# Substitutions in a Nanobody Against a Fluoroacetyl-CoA-Specific Thioesterase-like Protein

The target is the fluoroacetyl-CoA-specific thioesterase-like domain-containing protein from *Eremococcus coleocola*.

Target sequence: MKEIEKEFQVTPELSAAKMGSGQLEVLATPALIAMMENTAQDLLNGVLEAGQSSVGTQIQCNHLIASAIGSSIIVKARLIKEDQRFYSFELEAFDGENMIAKGSHQRAIINVEKFMAHL

Starting nanobody sequence, numbered sequentially along the chain: QVQLVESGGGLVQAGGSLRLSCAASGRGFSDYMMGWFRQAPGKEREFVAAIKEPPITKYYADSVKGRFTISRDNAKNTVYLQMNSLKPEDTAVYYCAAATSSIGYDRPEEYEYWGQGTQVTVSS

Here is the predicted structure of the unmutated complex.
Amino acid sequence: MKEIEKEFQVTPELSAAKMGSGQLEVLATPALIAMMENTAQDLLNGVLEAGQSSVGTQIQCNHLIASAIGSSIIVKARLIKEDQRFYSFELEAFDGENMIAKGSHQRAIINVEKFMAHL
Amino acid sequence: QVQLVESGGGLVQAGGSLRLSCAASGRGFSDYMMGWFRQAPGKEREFVAAIKEPPITKYYADSVKGRFTISRDNAKNTVYLQMNSLKPEDTAVYYCAAATSSIGYDRPEEYEYWGQGTQVTVSS
């Protein structure tokens, strides 16, 4: 199984205040979830063939510790299960040495042309 | 076009550490995804680690997770592989490679440029 580690900066646009998910100038939970999903989809690029992509089907996140604007967030995703076209991930996020989040995620590999034609 | 030269290989006892370097010459180093692959005698070339930016993104084979760290220094046009807690199974020729895309980052055929390799031998 493969692992990915991806570094993100917490810009002012990613605050709860700016995104409308809260009132404080701290990393918004939905922004962190987007970082986590981005990291998982990037790991899956290693298994994609021409004309394929993936779509998220589930994501769960426990956002345990707040992060300040300007922080660097390290997201780790590890592939834990492959079942035909479905892929399951464990997700972790860190601010320095501190784990700030844990989660799970599932994605489906799709053919882009076929998927977009049936919207 | 890029030319890649690996260094830092050698003989080390199990549990030891080595740092491999890959010096790149040519233009556009920072635009490439850089990878490390290895090949043991009688085996196929296998993925070890890769790095791209922006943002800084590091990929690892499960066999080296927690023991190896990939990094790059764009000012020096150099990619590093810090190898800790080395095992006899890590014995191989290590190759540095470069690609313009991250699709198939773990597949050797997706990498356009290759170094000549450096031998790493881990004794028990």
């Amino acid at each position: 199984m493969k692992e990915i580690e991806k570094e993100f900066q917490v810009t002012p646009e990613l605050s709860a205040a700016k995104m409308g998910s809260g009132q404080l100038e701290v990393l918004a939970t939905p922004a962190l979830i987007a970082m986590m999903e981005n990291t998982a989809q990037d790991l899956l690029n290693g298994v994609l063939e021409a004309g394929q992509s993936s779509v998220g089907t589930q994501i769960q996140c426990n956002h345990l510790i707040a992060s300040a604007i300007g922080s660097s967030i390290i997201v780790k995703a590890r592939l834990i299960k492959e079942d035909q076209r479905f892929y399951s991930f464990e997700l972790e996020a860190f601010d320095g040495e501190n784990m700030i989040a844990k989660g799970s995620h599932q994605r489906a590999i799709i053919n882009v042309e076929k998927f977009m034609a049936h919207l | 076009q890029v030319q890649l030269v690996e260094s830092g290989g050698g003989l080390v006892q199990a549990g030891g550490s080595l740092r491999l370097s890959c010096a790149a010459s040519g233009r556009g180093f920072s635009d490439y995804m850089m990878g490390w692959f290895r090949q043991a005698p009688g085996k196929e070339r296998e993925f070890v680690a890769a790095i791209k930016e922006p943002p800084i993104t590091k990929y690892y084979a499960d066999s080296v997770k927690g023991r190896f760290t990939i990094s790059r220094d764009n000012a020096k046009n150099t990619v590093y592989l810090q190898m800790n807690s080395l095992k006899p199974e890590d014995t191989a020729v290590y190759y540095c490679a470069a690609a313009t895309s991250s699709i198939g980052y773990d597949r050797p055929e997706e990498y356009e440029y290759w170094g000549q390799g450096t031998q790493v031998t881990v004794s028990s």

The structures and effects described here are all computed by modelling the interface, and no experiment has confirmed them.

## Trial 1: I56N

The parent sequence here is the starting nanobody. Replacing I56 with N makes predicted affinity fall sharply, so the parent sequence is kept. I56 sits in CDR2, where its backbone hydrogen-bonds to the backbone of the target's E7 and its side chain rests against the same residue. With N56, the model finds no placement it can trust. Asparagine is polar and smaller, so it probably offers less greasy surface to lay against E7.

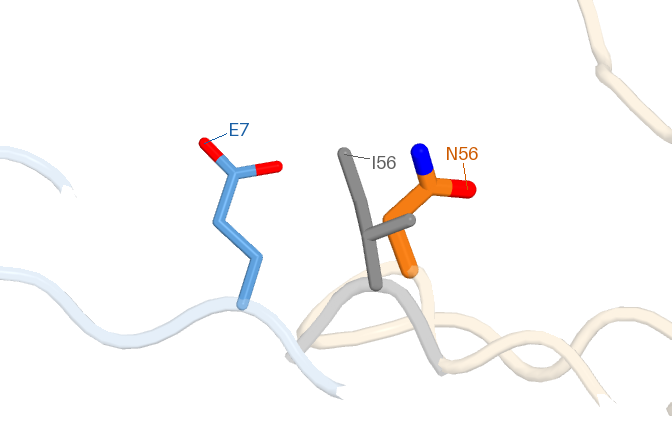
Close-up of I56N, with the old side chain in gray, the new one in orange and the target's E7 in blue. Only one of the repeated predictions is pictured each time, with dashes for its possible hydrogen bonds; a bond that most other predictions lack is treated as absent in the text.

## Trial 2: Y105D

This substitution is computed to be strongly unfavorable, and the parent sequence does not change. Y105, in CDR3, spreads over the target's K2, L43, N45 and G46, and its side chain hydrogen-bonds to the backbone of L43. D105 leaves the model without a dependable pose. Aspartate could in principle attract the positive K2, but it is small and has no aromatic ring, which likely leaves much of the tyrosine's contact surface unreplaced.

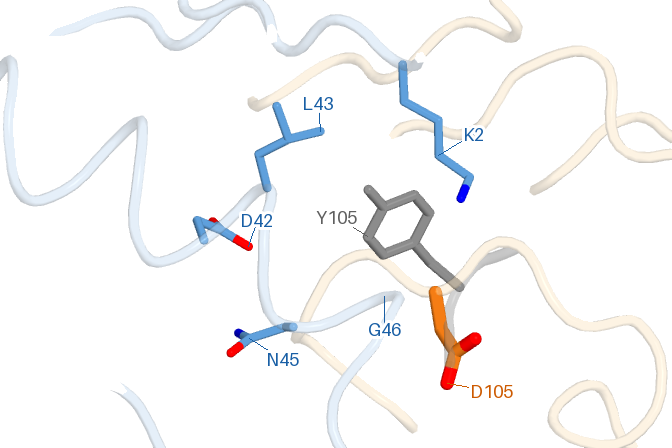
Close-up of Y105D beside the target's K2, D42, L43, N45 and G46.

## Trial 3: S102Y

Predicted binding is reduced, though not drastically, and the parent sequence stays in place. S102 is a CDR3 residue that only grazes the target's N45, and Y102 does no more than that. The visible change is at a neighbor: the binder's Y105 no longer lies against L43. The bulky new ring may disturb the way the rest of the loop settles.

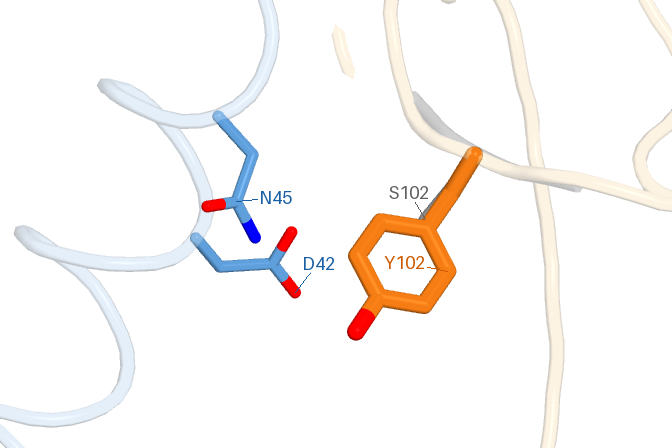
Close-up of S102Y near the target's D42 and N45.

## Trial 4: T57R

Predicted affinity drops steeply, and the substitution is not carried forward. T57 is a compact CDR2 residue nestled against the target's I4 and K6. With R57, the modelled complex has no reliable arrangement. Arginine is much larger than threonine and carries a positive charge, so crowding and repulsion from the positive K6 could both contribute; this trial alone cannot separate them.

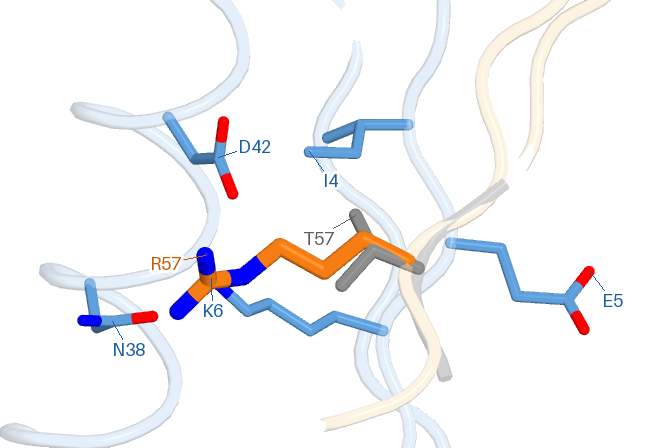
Close-up of T57R with the target's I4, E5, K6, N38 and D42.

## Trial 5: I103R

Predicted binding is essentially unchanged, and the parent sequence remains as it was. I103, in CDR3, sits against the target's N45. R103 gives up that contact and instead brushes lightly past G46, L48, E49 and A50. Arginine is long enough to reach these other residues, and several faint contacts may roughly make up for the one that is lost.

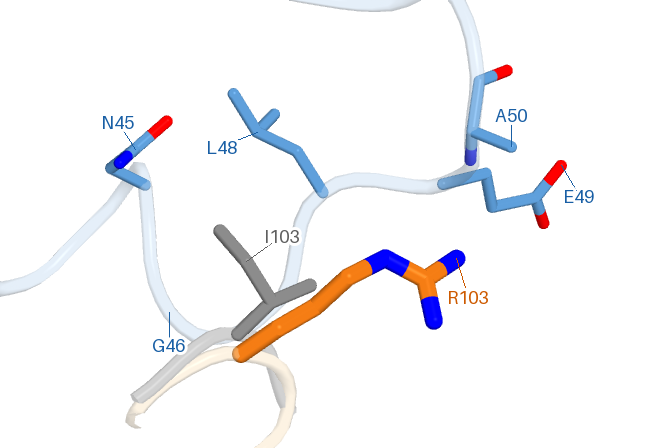
Close-up of I103R with the target's N45, G46, L48, E49 and A50.

## Trial 6: K52Y

This substitution is computed to be highly unfavorable, so K52 is retained. In CDR2, K52 forms a salt bridge with the target's D42, even though it also lies near K6, which has the same charge. Y52 yields no trustworthy pose. Tyrosine is neutral and cannot form a salt bridge, so the loss of that attraction to D42 is the likeliest reason.

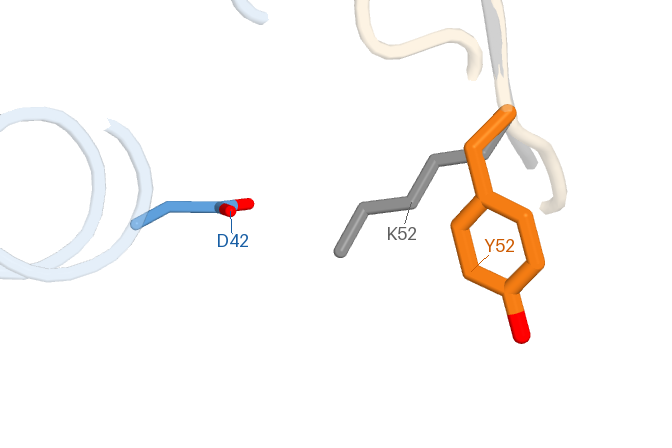
Close-up of K52Y facing the target's D42.

## Trial 7: T57L

Predicted affinity again falls sharply at position 57, and the parent sequence still carries T57. As before, the threonine it replaces rests against the target's I4 and K6, and the variant has no pose the model supports. Leucine has no charge, so repulsion from K6 cannot explain this result. It is larger than threonine and lacks the hydroxyl group, which suggests that the site is sensitive to size, polarity or both.

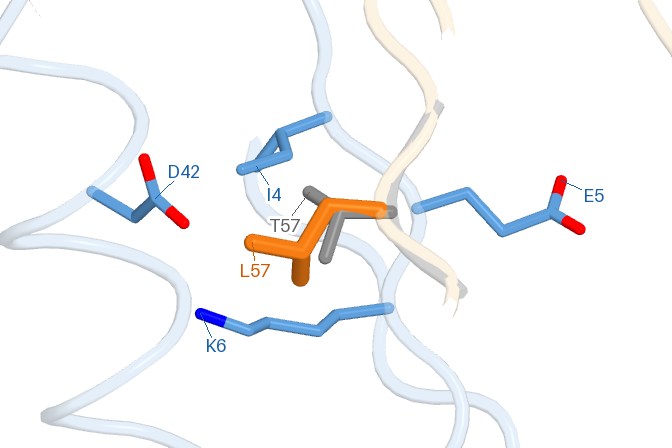
Close-up of T57L with the target's I4, E5, K6 and D42.

## Trial 8: Y105F

Predicted affinity rises, and F105 enters the parent sequence. The substitution removes only the tyrosine's hydroxyl group. In CDR3, F105 still covers the target's K2, L43, N45 and G46, but the side-chain hydrogen bond to the backbone of L43 is gone. A possible reason is that stripping water from the hydroxyl cost more than its hydrogen bond returned, while the aromatic ring supplies the useful contact either way.

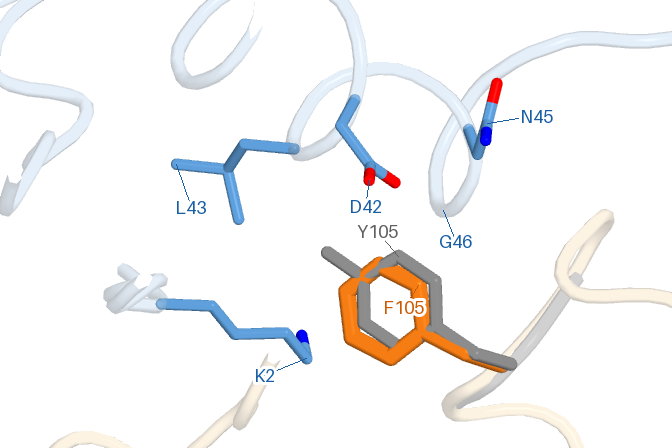
Close-up of Y105F with the target's K2, D42, L43, N45 and G46.

## Trial 9: D106E

Predicted binding is improved once more, and E106 joins F105 in the parent sequence. D106, also in CDR3, lies against the target's K2 and forms a salt bridge with it. E106 keeps both interactions and adds contact with G46, plausibly because its side chain is slightly longer but carries the same charge.

The surroundings shift too. The binder's Y59 now reaches L43 and I103 reaches L48, while F105 moves off K2 and R107 loses its hydrogen bond to the backbone of G46, keeping the one to L48.

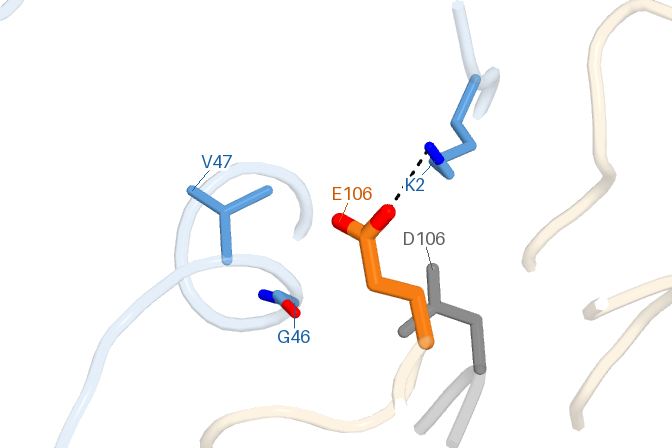
Close-up of D106E with the target's K2, G46 and V47.

## Trial 10: K58R

Predicted affinity shows no real change, and K58 stays. In CDR2, the backbone of K58 hydrogen-bonds to the backbone of the target's E5. R58 preserves that bond, and its side chain also lies along E5 and forms a salt bridge with it. The contacts alone would suggest a gain, so they do not explain the flat result. One possibility is that holding a flexible, charged side chain in place costs about as much as the new attraction provides.

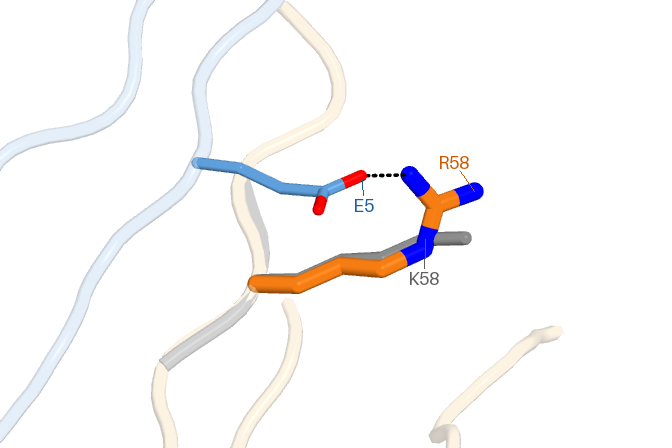
Close-up of K58R beside the target's E5.

## Trial 11: I103M

Predicted binding is reduced, and the parent sequence keeps I103. In the current parent sequence, this CDR3 isoleucine touches both N45 and L48 of the target. M103 holds on to L48 but loses N45. Methionine is also greasy, but it is more flexible, so it may fill this spot less snugly than the compact, branched isoleucine.

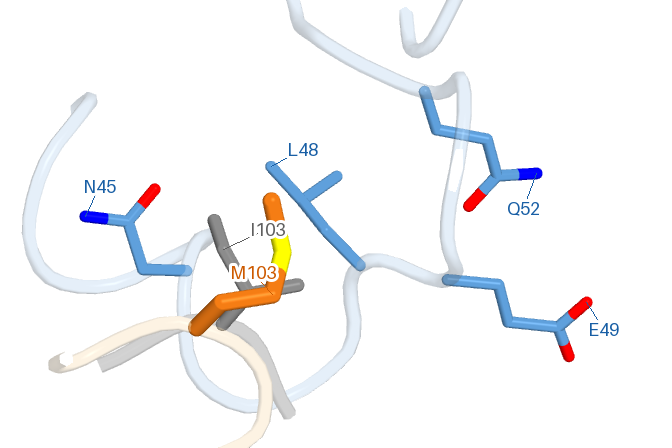
Close-up of I103M with the target's N45, L48, E49 and Q52.

## Trial 12: K58A

This substitution is computed to be very unfavorable, and K58 is retained. The recorded contact of K58 is a backbone hydrogen bond to the backbone of E5, which alanine could in principle also make. Even so, A58 gives no convincing pose, so the known contact does not account for the loss. The positive charge may matter near the negative E5, a reading that also fits the neutral effect of arginine here.

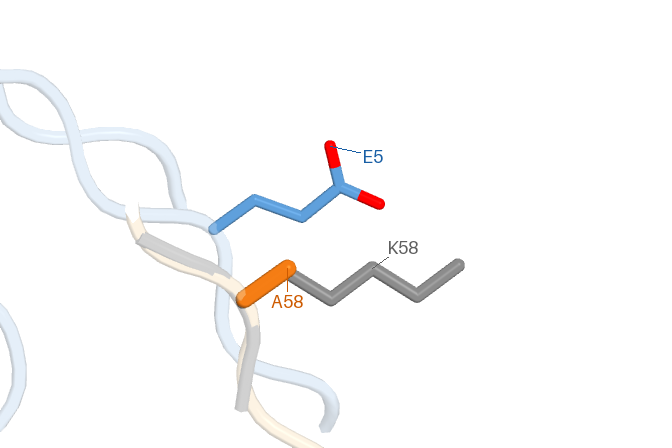
Close-up of K58A beside the target's E5.

## Trial 13: Y59S

Predicted affinity falls heavily, and Y59 remains in the parent sequence. This CDR2 tyrosine lies against the target's I4, D42 and L43 and hydrogen-bonds to D42. S59 merely skims E3 and I4. Serine is probably too small to span the space the aromatic ring occupied.

Other contacts move as well. The binder's E106 gains a backbone hydrogen bond to the backbone of G46, but D62 loses its own to M1, and F105 comes away from L43.

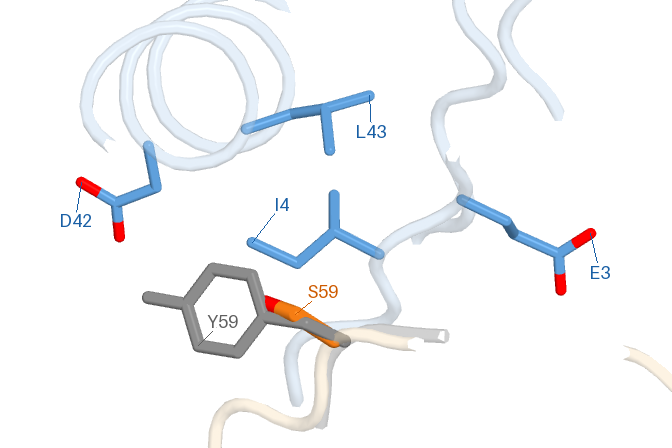
Close-up of Y59S with the target's E3, I4, D42 and L43.

## Trial 14: F105L

The predicted effect is a large loss, and F105 stays. This CDR3 phenylalanine rests against L43, N45 and G46 of the target. L105 touches only G46, to which its backbone also hydrogen-bonds. Nearby, the binder's Y59 no longer reaches L43, and E106 no longer lies against G46. Leucine is greasy but has no aromatic ring, so greasiness alone does not seem to be enough here.

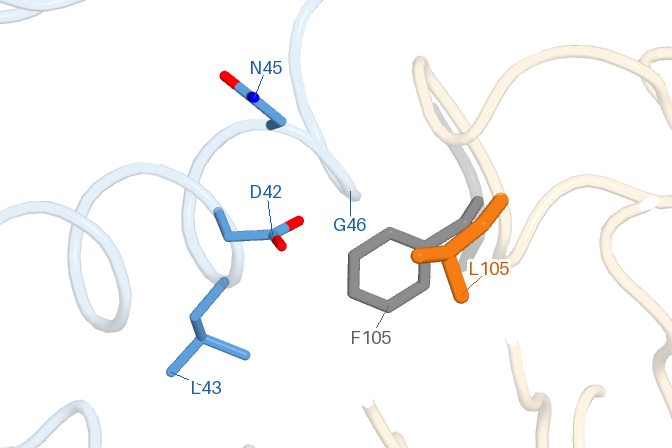
Close-up of F105L with the target's D42, L43, N45 and G46.

## Trial 15: F105T

Predicted binding is severely reduced, and the parent sequence is unaltered. T105 makes only glancing contact with the target's M1 and G46, in place of the broad contact F105 has with L43, N45 and G46. Threonine is small and partly polar, a likely poor substitute for the ring.

The binder also shifts around M1 and K2. F47, in the framework, and Y59 come to rest on M1, and the backbone of Y60 hydrogen-bonds to that of K2. Meanwhile Y59 leaves L43, and D62 loses both its contact with M1 and its backbone hydrogen bond there.

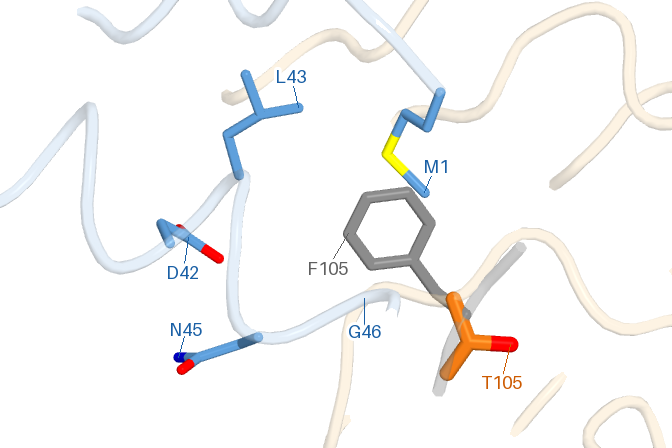
Close-up of F105T with the target's M1, D42, L43, N45 and G46.

## Trial 16: F105W

Predicted affinity falls, though less than with leucine or threonine, and F105 is kept. W105 retains the contacts with L43, N45 and G46, adds K2, and makes side-chain hydrogen bonds to the backbones of D42 and L43. Against these gains, the binder's Y59 loses its contact with L43. The larger ring system may crowd its neighbor, and the added hydrogen bonds evidently do not compensate in the prediction.

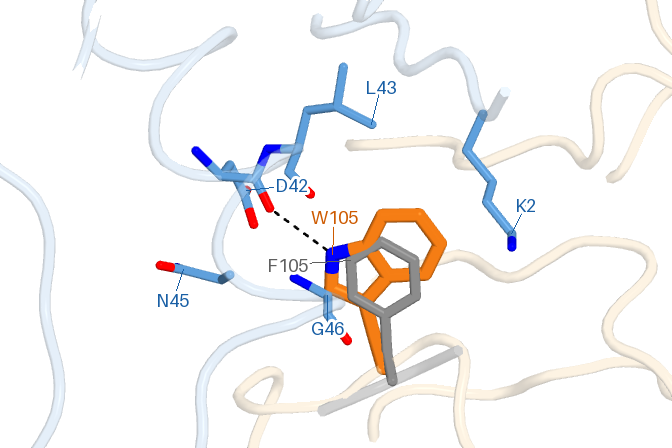
Close-up of F105W with the target's K2, D42, L43, N45 and G46.

## Trial 17: R107L

This substitution is computed to be strongly unfavorable, so R107 stays. At this CDR3 position, the arginine side chain hydrogen-bonds to the backbone of the target's L48. L107 keeps no lasting contact with the target. Leucine's side chain cannot form hydrogen bonds, which probably accounts for much of the loss.

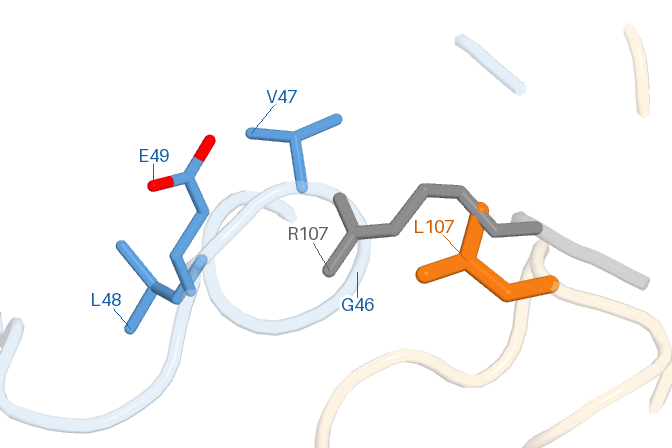
Close-up of R107L with the target's G46, V47, L48 and E49.

## Trial 18: F105P

Predicted affinity drops steeply, and the parent sequence keeps F105. P105 leaves the complex without a pose the model can stand behind, in place of the contacts with L43, N45 and G46. Proline lacks an aromatic ring and also restricts the backbone, so either property could be responsible.

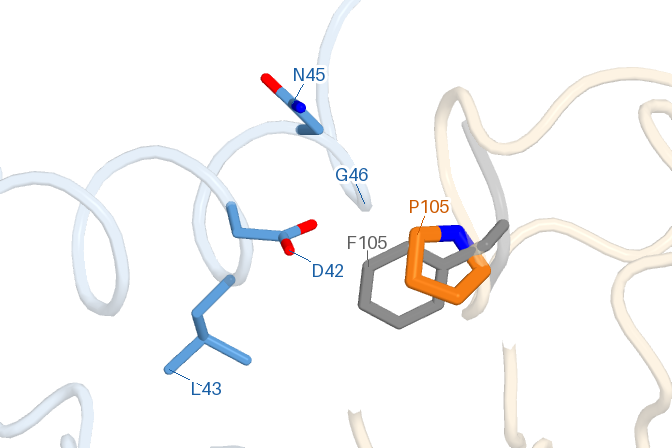
Close-up of F105P with the target's D42, L43, N45 and G46.

## The Final Sequence

The best design overall combines Y105F and D106E, and its predicted affinity is far higher than that of the starting nanobody.

Final nanobody sequence: QVQLVESGGGLVQAGGSLRLSCAASGRGFSDYMMGWFRQAPGKEREFVAAIKEPPITKYYADSVKGRFTISRDNAKNTVYLQMNSLKPEDTAVYYCAAATSSIGFERPEEYEYWGQGTQVTVSS

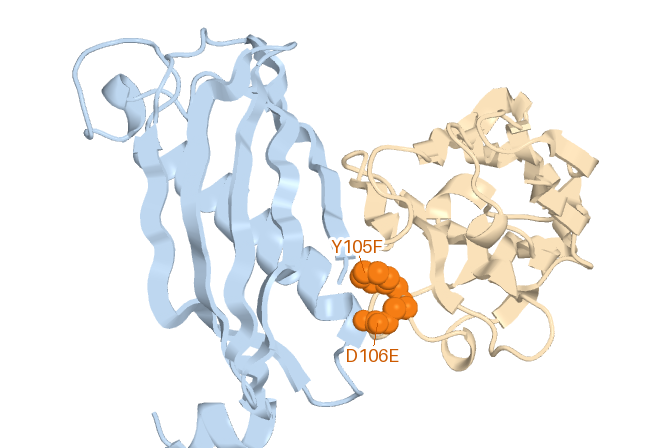
The whole final complex, with the target in pale blue, the binder in pale orange, and the side chains of F105 and E106 as orange spheres.

## What This Target Wants from a Binder

The predictions favor a nanobody that meets two parts of the target: the strand from K2 to E7 with M1 just before it, and the stretch from D42 to L48.

Along the strand, the backbones of the binder's I56, K58, Y60 and D62 hydrogen-bond to the backbones of E7, E5, E3 and M1. Side chains still matter there. Position 56 favors greasy isoleucine over polar asparagine. Position 57 favors small threonine, since both arginine and leucine are predicted to do badly. Position 58 accepts lysine or arginine but not alanine, which hints that a positive charge helps.

Around D42, the predictions favor a positive lysine at position 52, where tyrosine fails, and a full aromatic tyrosine at position 59, where serine is too small.

In CDR3, position 105 is the most thoroughly explored. Phenylalanine is predicted to be best, ahead of tyrosine and tryptophan, while leucine, threonine, proline and aspartate fare far worse. The lesson is to offer L43, N45 and G46 an aromatic ring of moderate size, and not to assume that an extra hydrogen bond will help. Position 106 favors a negative side chain facing K2, with glutamate ahead of aspartate. Position 107 favors arginine, which can hydrogen-bond to the backbone of L48, over leucine. Position 103 is less clear: isoleucine is preferred to methionine, yet arginine was neutral when tested in the starting sequence, before positions 105 and 106 changed.

What to avoid, on these predictions, is bulk at position 57, the loss of positive charge at position 52, and small or non-aromatic residues at positions 59 and 105. Bulk next to the main contacts also carries a risk, as tyrosine at position 102 suggests.